Substitutions in a minibinder designed against a Bursaphelenchus RNA-binding S4 domain-containing protein

The target is an RNA-binding S4 domain-containing protein from Bursaphelenchus, or possibly one domain of it.

Target sequence: MSRSFLSNLFLPQTSKFRYYAKEVEFSVPKEITIKVPSRRLDTVLKRTSNIGTTALEKSLSRGLIRVNYEVFNKKSYNVEPGDIIELWLAPLQDNVDLAKVHNVEVVDYEIKPDNYHILVQVDKELVVQNWRREEV

Starting minibinder sequence: ESPEMRRYKALMGMLNPAERELVRIFLEGMGISPEAVRNIAVLSSNDDLIELLIAAGDRAWIVTRERLPQ

Here is the predicted structure of the unmutated complex.
């Protein structure tokens, strides 16, 4: 049975459209605490992803990193609670209007004597609308 | 303004008016708070068909507006 979330009671009687939704499997973020010497953007990305230092620097210079939905290139930026960080990975194979990103949401942090404990929600391959600017 | 509402506004800002209307209809029909929305992606969008991927909380849907045949 098609799952309808809407009824004609909320739409004009002459509606030309059918509305429906199908629940799908989708990546769910994993909440983890990282223990790091700093709150720097580069530190957080390296600890939460499989990216090495060279690839991270390349991603920064290519505009493949967004903070709060704006392209961002300051690797020394100290993250704050509520920050949403995206690292662009690849377009979807069968739909280039979509892309996979490494997504990190900063929930909170605690200052410890020798480090920071940062609570994050990580989604290593979140599917999003493709926002990458093409290289010139 | 909460970080969650800022996220929702940013996601909606990337959509056209018809796509935004479909999001609102879906959220209202499901009783989902805008602040619960984690992601919106456009899979298809034309006069005959709008398909959105909407993730909220730990759940996700393909949400569709389909033109009926005459």
């Amino acid at each position: 049975m098609s799952r309808s979330f809407l009824s004609n009671l909320f739409l004009p009687q002459t509606s030309k459209f059918r509305y429906y939704a199908k629940e799908v499997e989708f990546s769910v973020p994993k909440e983890i605490t990282i223990k790091v010497p700093s709150r720097r953007l580069d530190t957080v990305l390296k600890r939460t992803s499989n990216i090495g230092t060279t690839a991270l620097e390349k991603s920064l210079s290519r505009g493949l990193i967004r903070v709060n939905y704006e392209v961002f290139n300051k690797k020394s930026y100290n993250v704050e609670p509520g920050d949403i960080i995206e690292l662009w990975l690849a377009p979807l194979q069968d739909n280039v209007d979509l892309a996979k990103v490494h997504n990190v949401e900063v929930v909170d942090y605690e200052i410890k004597p020798d480090n920071y404990h940062i609570l994050v929600q990580v989604d290593k391959e979140l599917v999003v609308q493709n926002w990458r600017r093409e290289e010139v | 303004e909460s970080p969650e509402m800022r996220r929702y506004k940013a996601l909606m800002g990337m959509l056209n008016p018809a796509e935004r209307e479909l999001v609102r209809i879906f959220l209202e029909g499901m009783g989902i708070s805008p602040e619960a929305v984690r992601n919106i992606a456009v899979l298809s969008s034309n006069d005959d068909l709008i398909e959105l991927l909407i993730a909220a909380g730990d759940r996700a849907w393909i949400v569709t507006r389909e033109r009926l045949p005459q």

All structures and effects on binding described here are computational predictions, not measurements.

Round 1. A41V/W61F ranks better than the starting design and becomes the parent sequence. In binder strand 1, valine keeps the alanine's contact with target V128 and offers it more nonpolar surface. In strand 3, the smaller ring of F61 stays against target K22 and E23 but exchanges A21 for L9. Elsewhere, binder E4 no longer sits near the like-charged target E105, and binder F26 and M30 lose target F5. The gain cannot be assigned to either substitution alone.

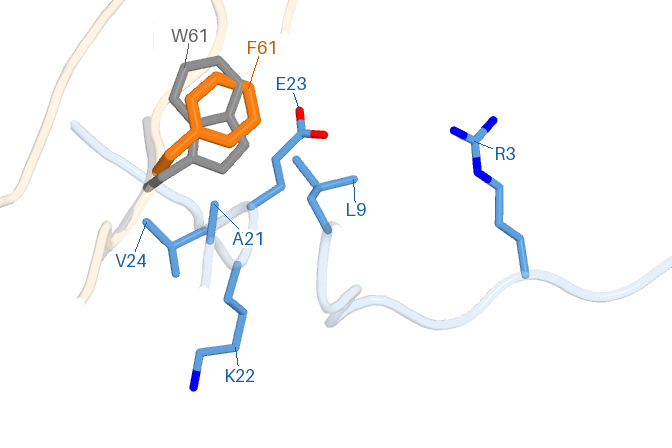
W61F is shown with target R3, L9, A21, K22, E23 and V24, with the old side chain gray, the new one orange and target residues blue. Dashes in these pictures mark polar contacts in a single prediction; the text goes by what most predictions agree on, which may be fewer bonds.

Round 2. A10R/N39H/D47E ranks better, and all three substitutions are carried forward. In binder helix 1, A10 reaches only target Y69, whereas the long, polar arginine also lies against N68 and hydrogen-bonds to it. In strand 1, H39 preserves the asparagine's hydrogen bond to the target V127 backbone and adds ring contacts with target F26, L126 and V128. Loop position 47 only grazes target F17 as either acid, so the first two substitutions are the likelier contributors.

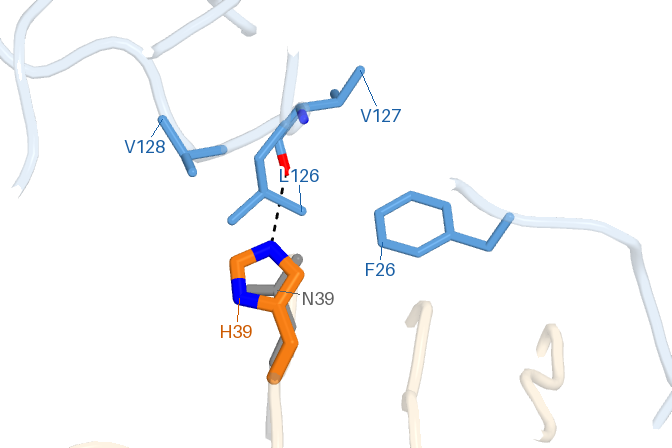
N39H is shown with target F26, L126, V127 and V128.

Round 3. With A55V/A60D/R67E, the design ranks far worse, and the parent sequence stands. Position 55, in binder strand 2, trades a marginal contact with target F26 for one with L126. In strand 3, D60 keeps the backbone hydrogen bond to target V24, but its packing shifts from F26 to V24. E67 rests on target F17 as the arginine does. A carboxylate at a nonpolar patch is a plausible cost, although it is not tested separately.

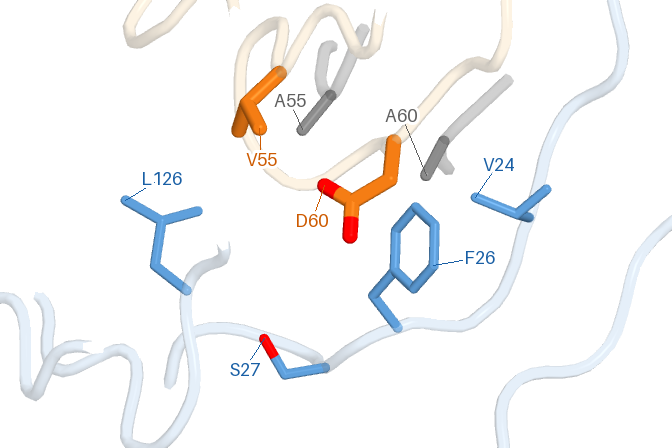
A60D and A55V are shown with target V24, F26, S27 and L126.

Round 4. The single reversion H39N ranks far worse and is discarded. Asparagine still hydrogen-bonds to the target V127 backbone, but the histidine's packing against target F26, L126 and V128 disappears. A new contact between binder R7 and target I84 does not compensate. Histidine is therefore clearly preferred here, probably because its ring can both form the hydrogen bond and cover nonpolar surface.

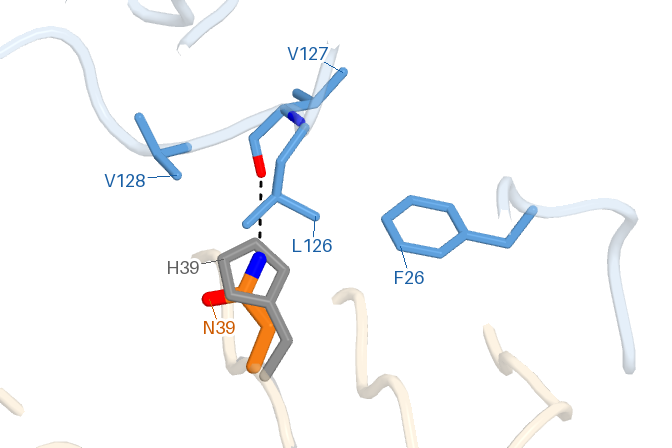
H39N is shown with target F26, L126, V127 and V128.

Round 5. P3L ranks better and joins the parent sequence. Near the start of binder helix 1, proline makes only slight contact with target G82, while leucine packs against both P81 and G82. Farther along the helix, binder R7 meets target I84 and binder R10 gains a hydrogen bond to the target G82 backbone. The longer nonpolar side chain appears to seat the helix more closely on this target loop.

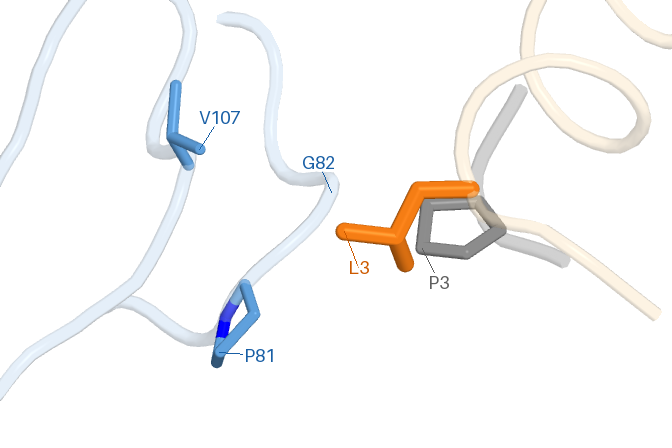
P3L is shown with target P81, G82 and V107.

Round 6. R10A/H39N/V41A ranks far worse than the parent sequence and is not kept. Binder A10 retains target Y69 but cannot form the arginine's hydrogen bonds to N68 and the G82 backbone. Binder N39 holds on to target L126 and the V127 backbone while losing F26 and V128, and binder A41 still touches target V128. Because H39N alone causes a large drop, the cost of the other two reversions remains unresolved.

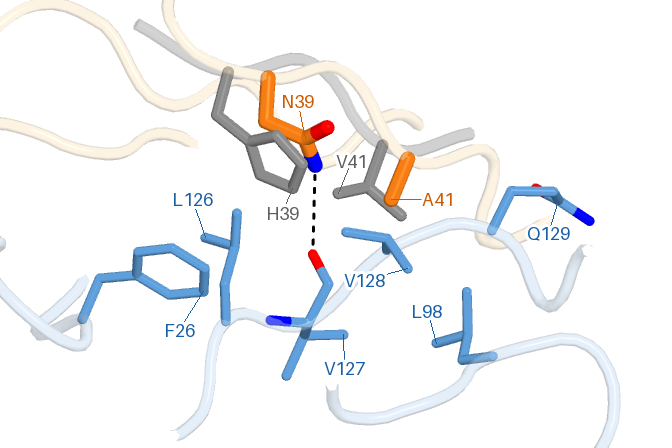
H39N and V41A are shown with target F26, L98, L126, V127, V128 and Q129.

Round 7. F26L/T64Y/E66M leaves the ranking about the same, and the parent sequence is retained. In binder helix 2, leucine loses the phenylalanine's contact with target L6 and only brushes A21. In strand 3, Y64 packs and pairs with target Y20 as threonine does. M66 gives up the salt bridge to target R18 and the contacts with Y20, but lies against R18 and keeps its backbone hydrogen bond there. The preserved backbone pairing may explain the tolerance, though opposing effects could also cancel.

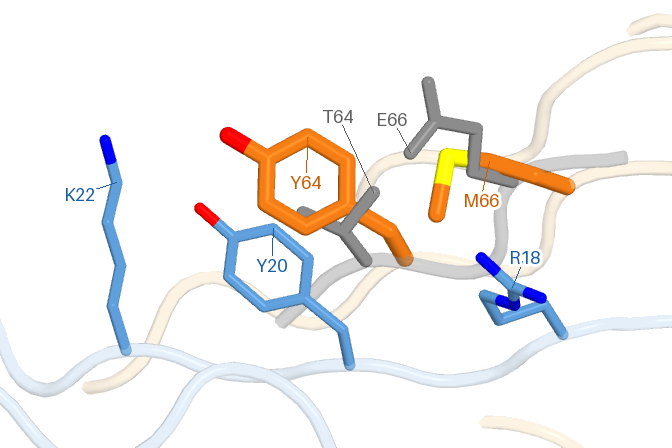
E66M and T64Y are shown with target R18, Y20 and K22.

Round 8. L22Q/E28M/E66M ranks about level with the parent sequence and is not adopted. In binder helix 2, glutamine loses the leucine's packing on target Y19, and position 28 has no stable target contact before or after. Binder M66 again keeps the backbone bond to target R18, this time packing on Y20. The salt bridge from binder E66 to target R18 has now been removed in two backgrounds without a net penalty, suggesting that it is dispensable.

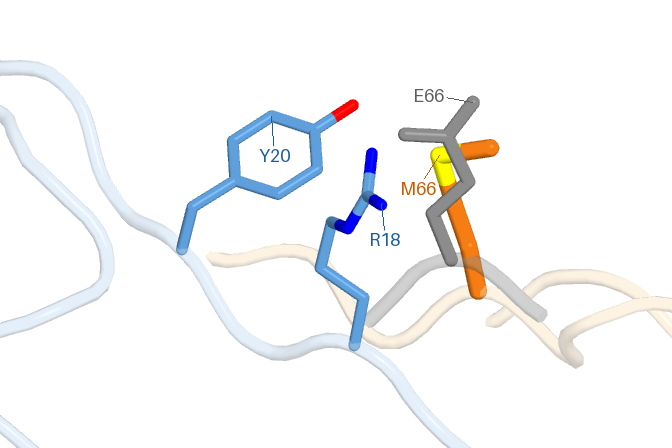
E66M is shown with target R18 and Y20.

Round 9. G29Q/A55M ranks worse, so neither substitution is kept. In binder helix 2, G29 lies at the fringe of target L6 and F10, whereas glutamine reaches L11 and P12. Binder M55 adds target L126 to the alanine's contact with target F26. However, binder H39 loses target F26, and binder R7 and R10 lose target I84 and the G82 backbone bond, respectively. The larger side chains may be making their new contacts at the expense of more useful ones.

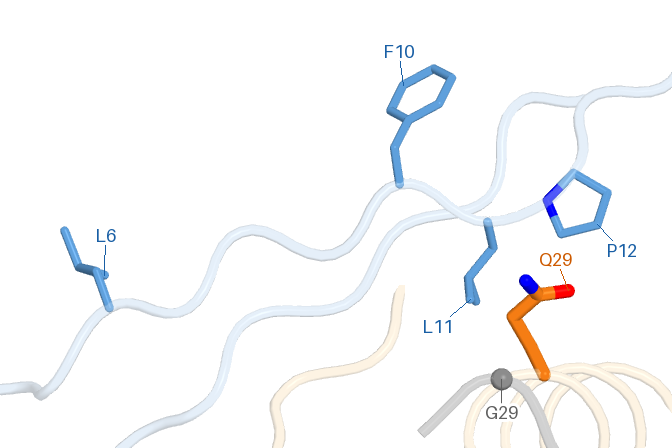
G29Q is shown with target L6, F10, L11 and P12.

Round 10. For R10Q/H39N the ranking is far worse, and the parent sequence is unchanged. Although polar, the shorter glutamine at binder position 10 touches only target Y69, losing N68 and the G82 backbone. Binder N39 is left with its hydrogen bond to the target V127 backbone and none of the ring's packing. H39N could account for the drop by itself, so the effect of R10Q is uncertain.

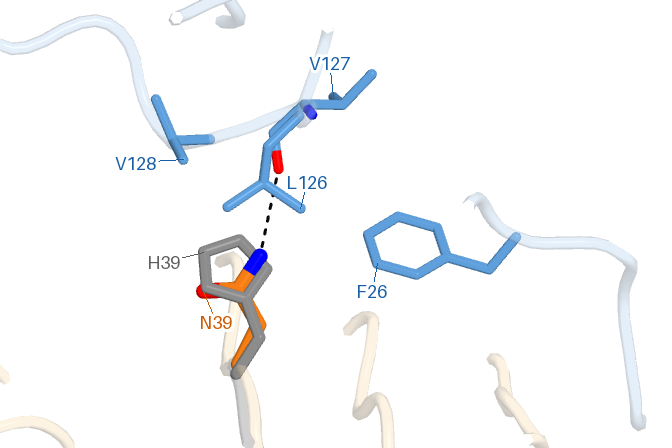
H39N is shown with target F26, L126, V127 and V128.

Round 11. E28D/V41I/R65F ranks about the same and is set aside. Binder position 28 remains off the interface, and F65 in strand 3 keeps target F17 but loses Y19. Binder I41 extends beyond target V128 to F26 and Q129, while nearby binder H39 loses target F26, V128 and the V127 backbone bond. Isoleucine may take over some of the histidine's packing, which would explain why these losses carry no evident penalty.

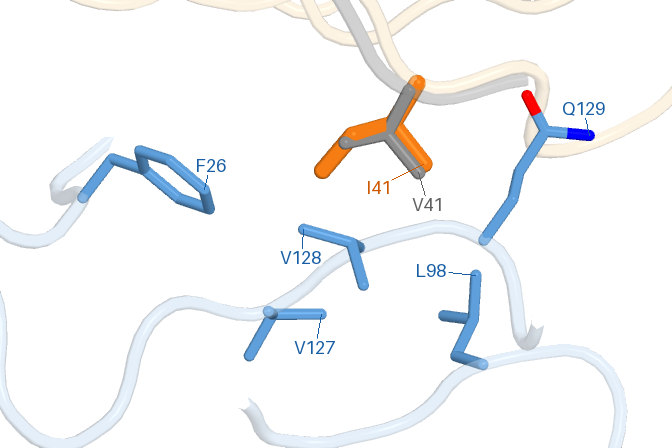
V41I is shown with target F26, L98, V127, V128 and Q129.

Round 12. A55H/D58R ranks far worse and is dropped. Binder H55 contacts target L126 as well as F26, and R58, in a binder loop, packs against target V28, which aspartate only skims. Binder R38 also gains a salt bridge to target E105. Against these additions, binder H39 loses target F26 and its hydrogen bond to the V127 backbone. As with methionine, bulk at position 55 may crowd the histidine, although D58R could share responsibility.

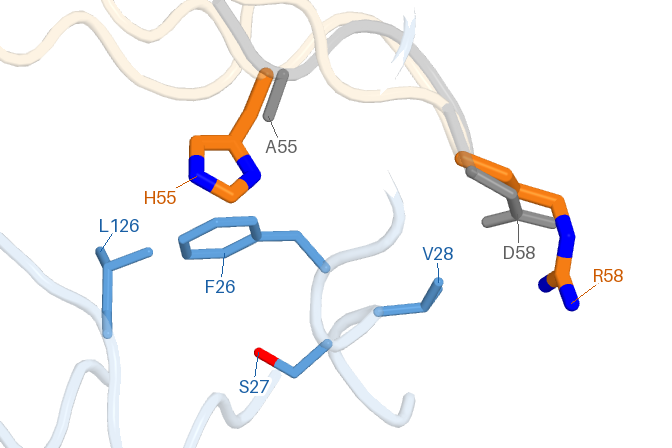
A55H and D58R are shown with target F26, S27, V28 and L126.

Round 13. The triple reversion L3P/R10A/V41A ranks far worse and is not carried forward. Binder P3 loses target P81, binder A10 loses target N68 and the G82 backbone bond, and binder R7 leaves target I84. Binder A41 still meets target V128. Since H39 is retained, the histidine alone cannot sustain the ranking. The contact losses point to helix 1, without excluding a contribution from position 41.

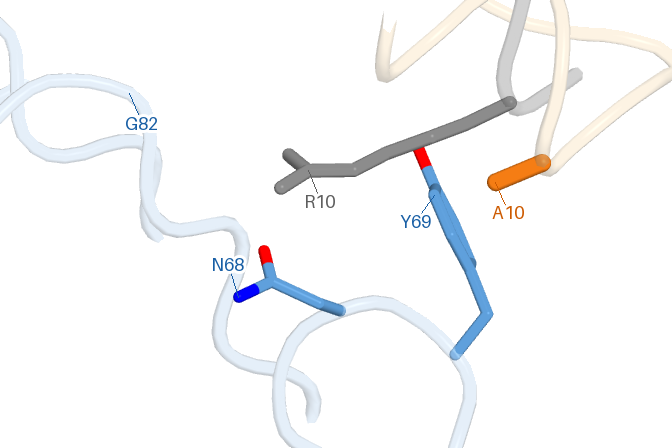
R10A is shown with target N68, Y69 and G82.

Round 14. G29A/V63I produces no clear change in rank, and the parent sequence stays. Alanine at binder position 29 loses the glycine's faint contacts with target L6 and F10. In strand 3, position 63 is only loosely in touch with target Y20 and A21 as either valine or isoleucine. Both sites are peripheral, which is consistent with their tolerating small nonpolar additions.

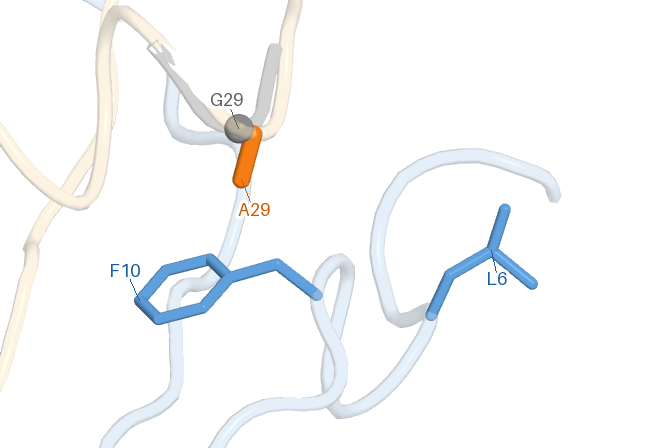
G29A is shown with target L6 and F10.

Round 15. V42I ranks about the same as the parent sequence and is not taken up. In binder strand 1, valine is marginally in contact with target L98 and Q129, and the isoleucine variant forms a backbone hydrogen bond to Q129. That bond does not directly involve the added carbon and brings no discernible predicted benefit.

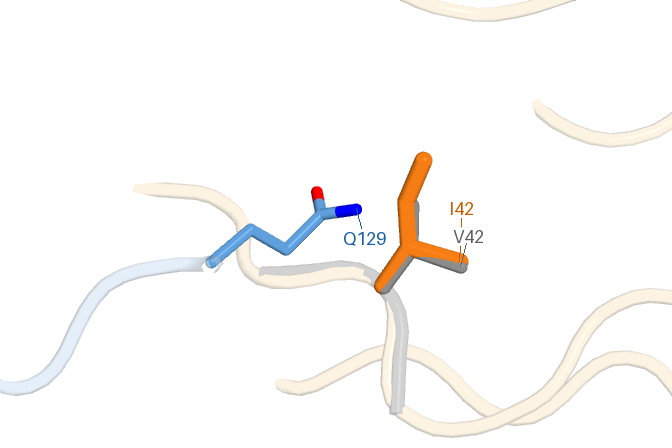
V42I is shown with target Q129.

Round 16. L3V/T64V ranks worse, leaving the parent sequence in place. The shorter valine at binder position 3 keeps target G82 but no longer reaches P81, and binder R7 loses target I84. Binder V64 preserves the threonine's packing and backbone bond with target Y20. Position 3 is the likelier cause, since proline there also falls short of P81, but loss of the threonine hydroxyl cannot be ruled out.

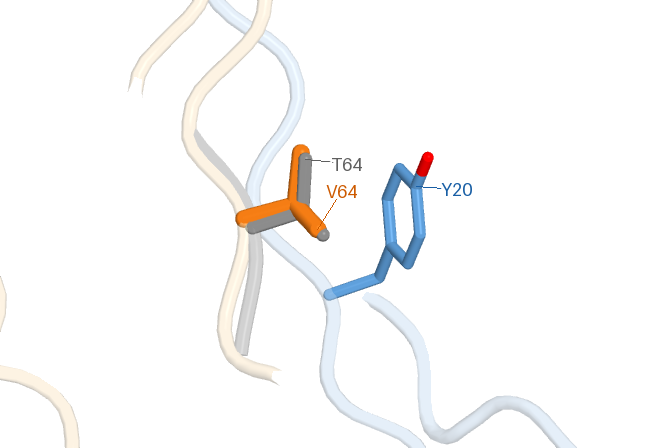
T64V is shown with target Y20.

The best design is the parent sequence established in round 5, carrying P3L/A10R/N39H/A41V/D47E/W61F. It ranks far better than the starting design, and its interface is predicted with confidence.

Final minibinder sequence: ESLEMRRYKRLMGMLNPAERELVRIFLEGMGISPEAVRHIVVLSSNEDLIELLIAAGDRAFIVTRERLPQ

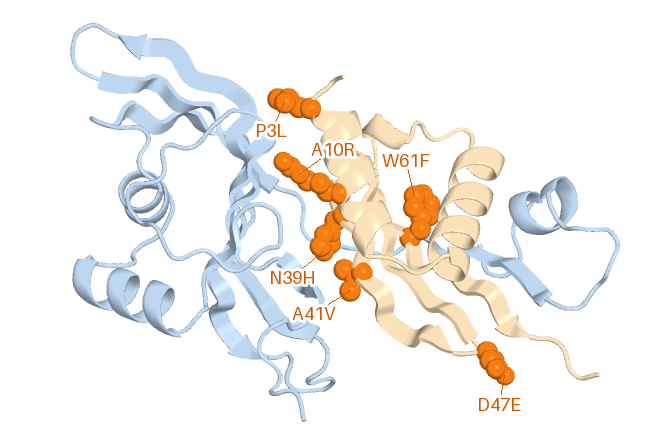
The final complex is shown with the target pale blue, the binder pale orange and side chains that differ from the start as orange spheres.

Against this target, the predictions favor an extended backbone pairing, in which binder positions 60, 62, 64, 66 and 68 hydrogen-bond to target V24, K22, Y20, R18 and K16. Some side chains along this strand appear flexible in identity, including those at 63 and 66. The clearest side-chain preference is histidine at binder position 39, whose ring covers target F26, L126 and V128 while bonding to the V127 backbone. Valine at binder position 41 and phenylalanine at 61 are favored as a pair, and isoleucine at 41 appears tolerated.

On binder helix 1, the predictions favor a nonpolar side chain at position 3 long enough to reach target P81, as leucine does. Arginine at position 10 also appears useful for hydrogen bonding to target N68 and G82, although it is never tested alone.

The predictions disfavor asparagine at binder position 39 and proline at 3. With less certainty, because the substitutions occur in combinations, they argue against valine at 3, anything larger than alanine at 55 and an acid at 60. Added contacts around target F26 bring no predicted gain in the variants where they displace those of binder H39.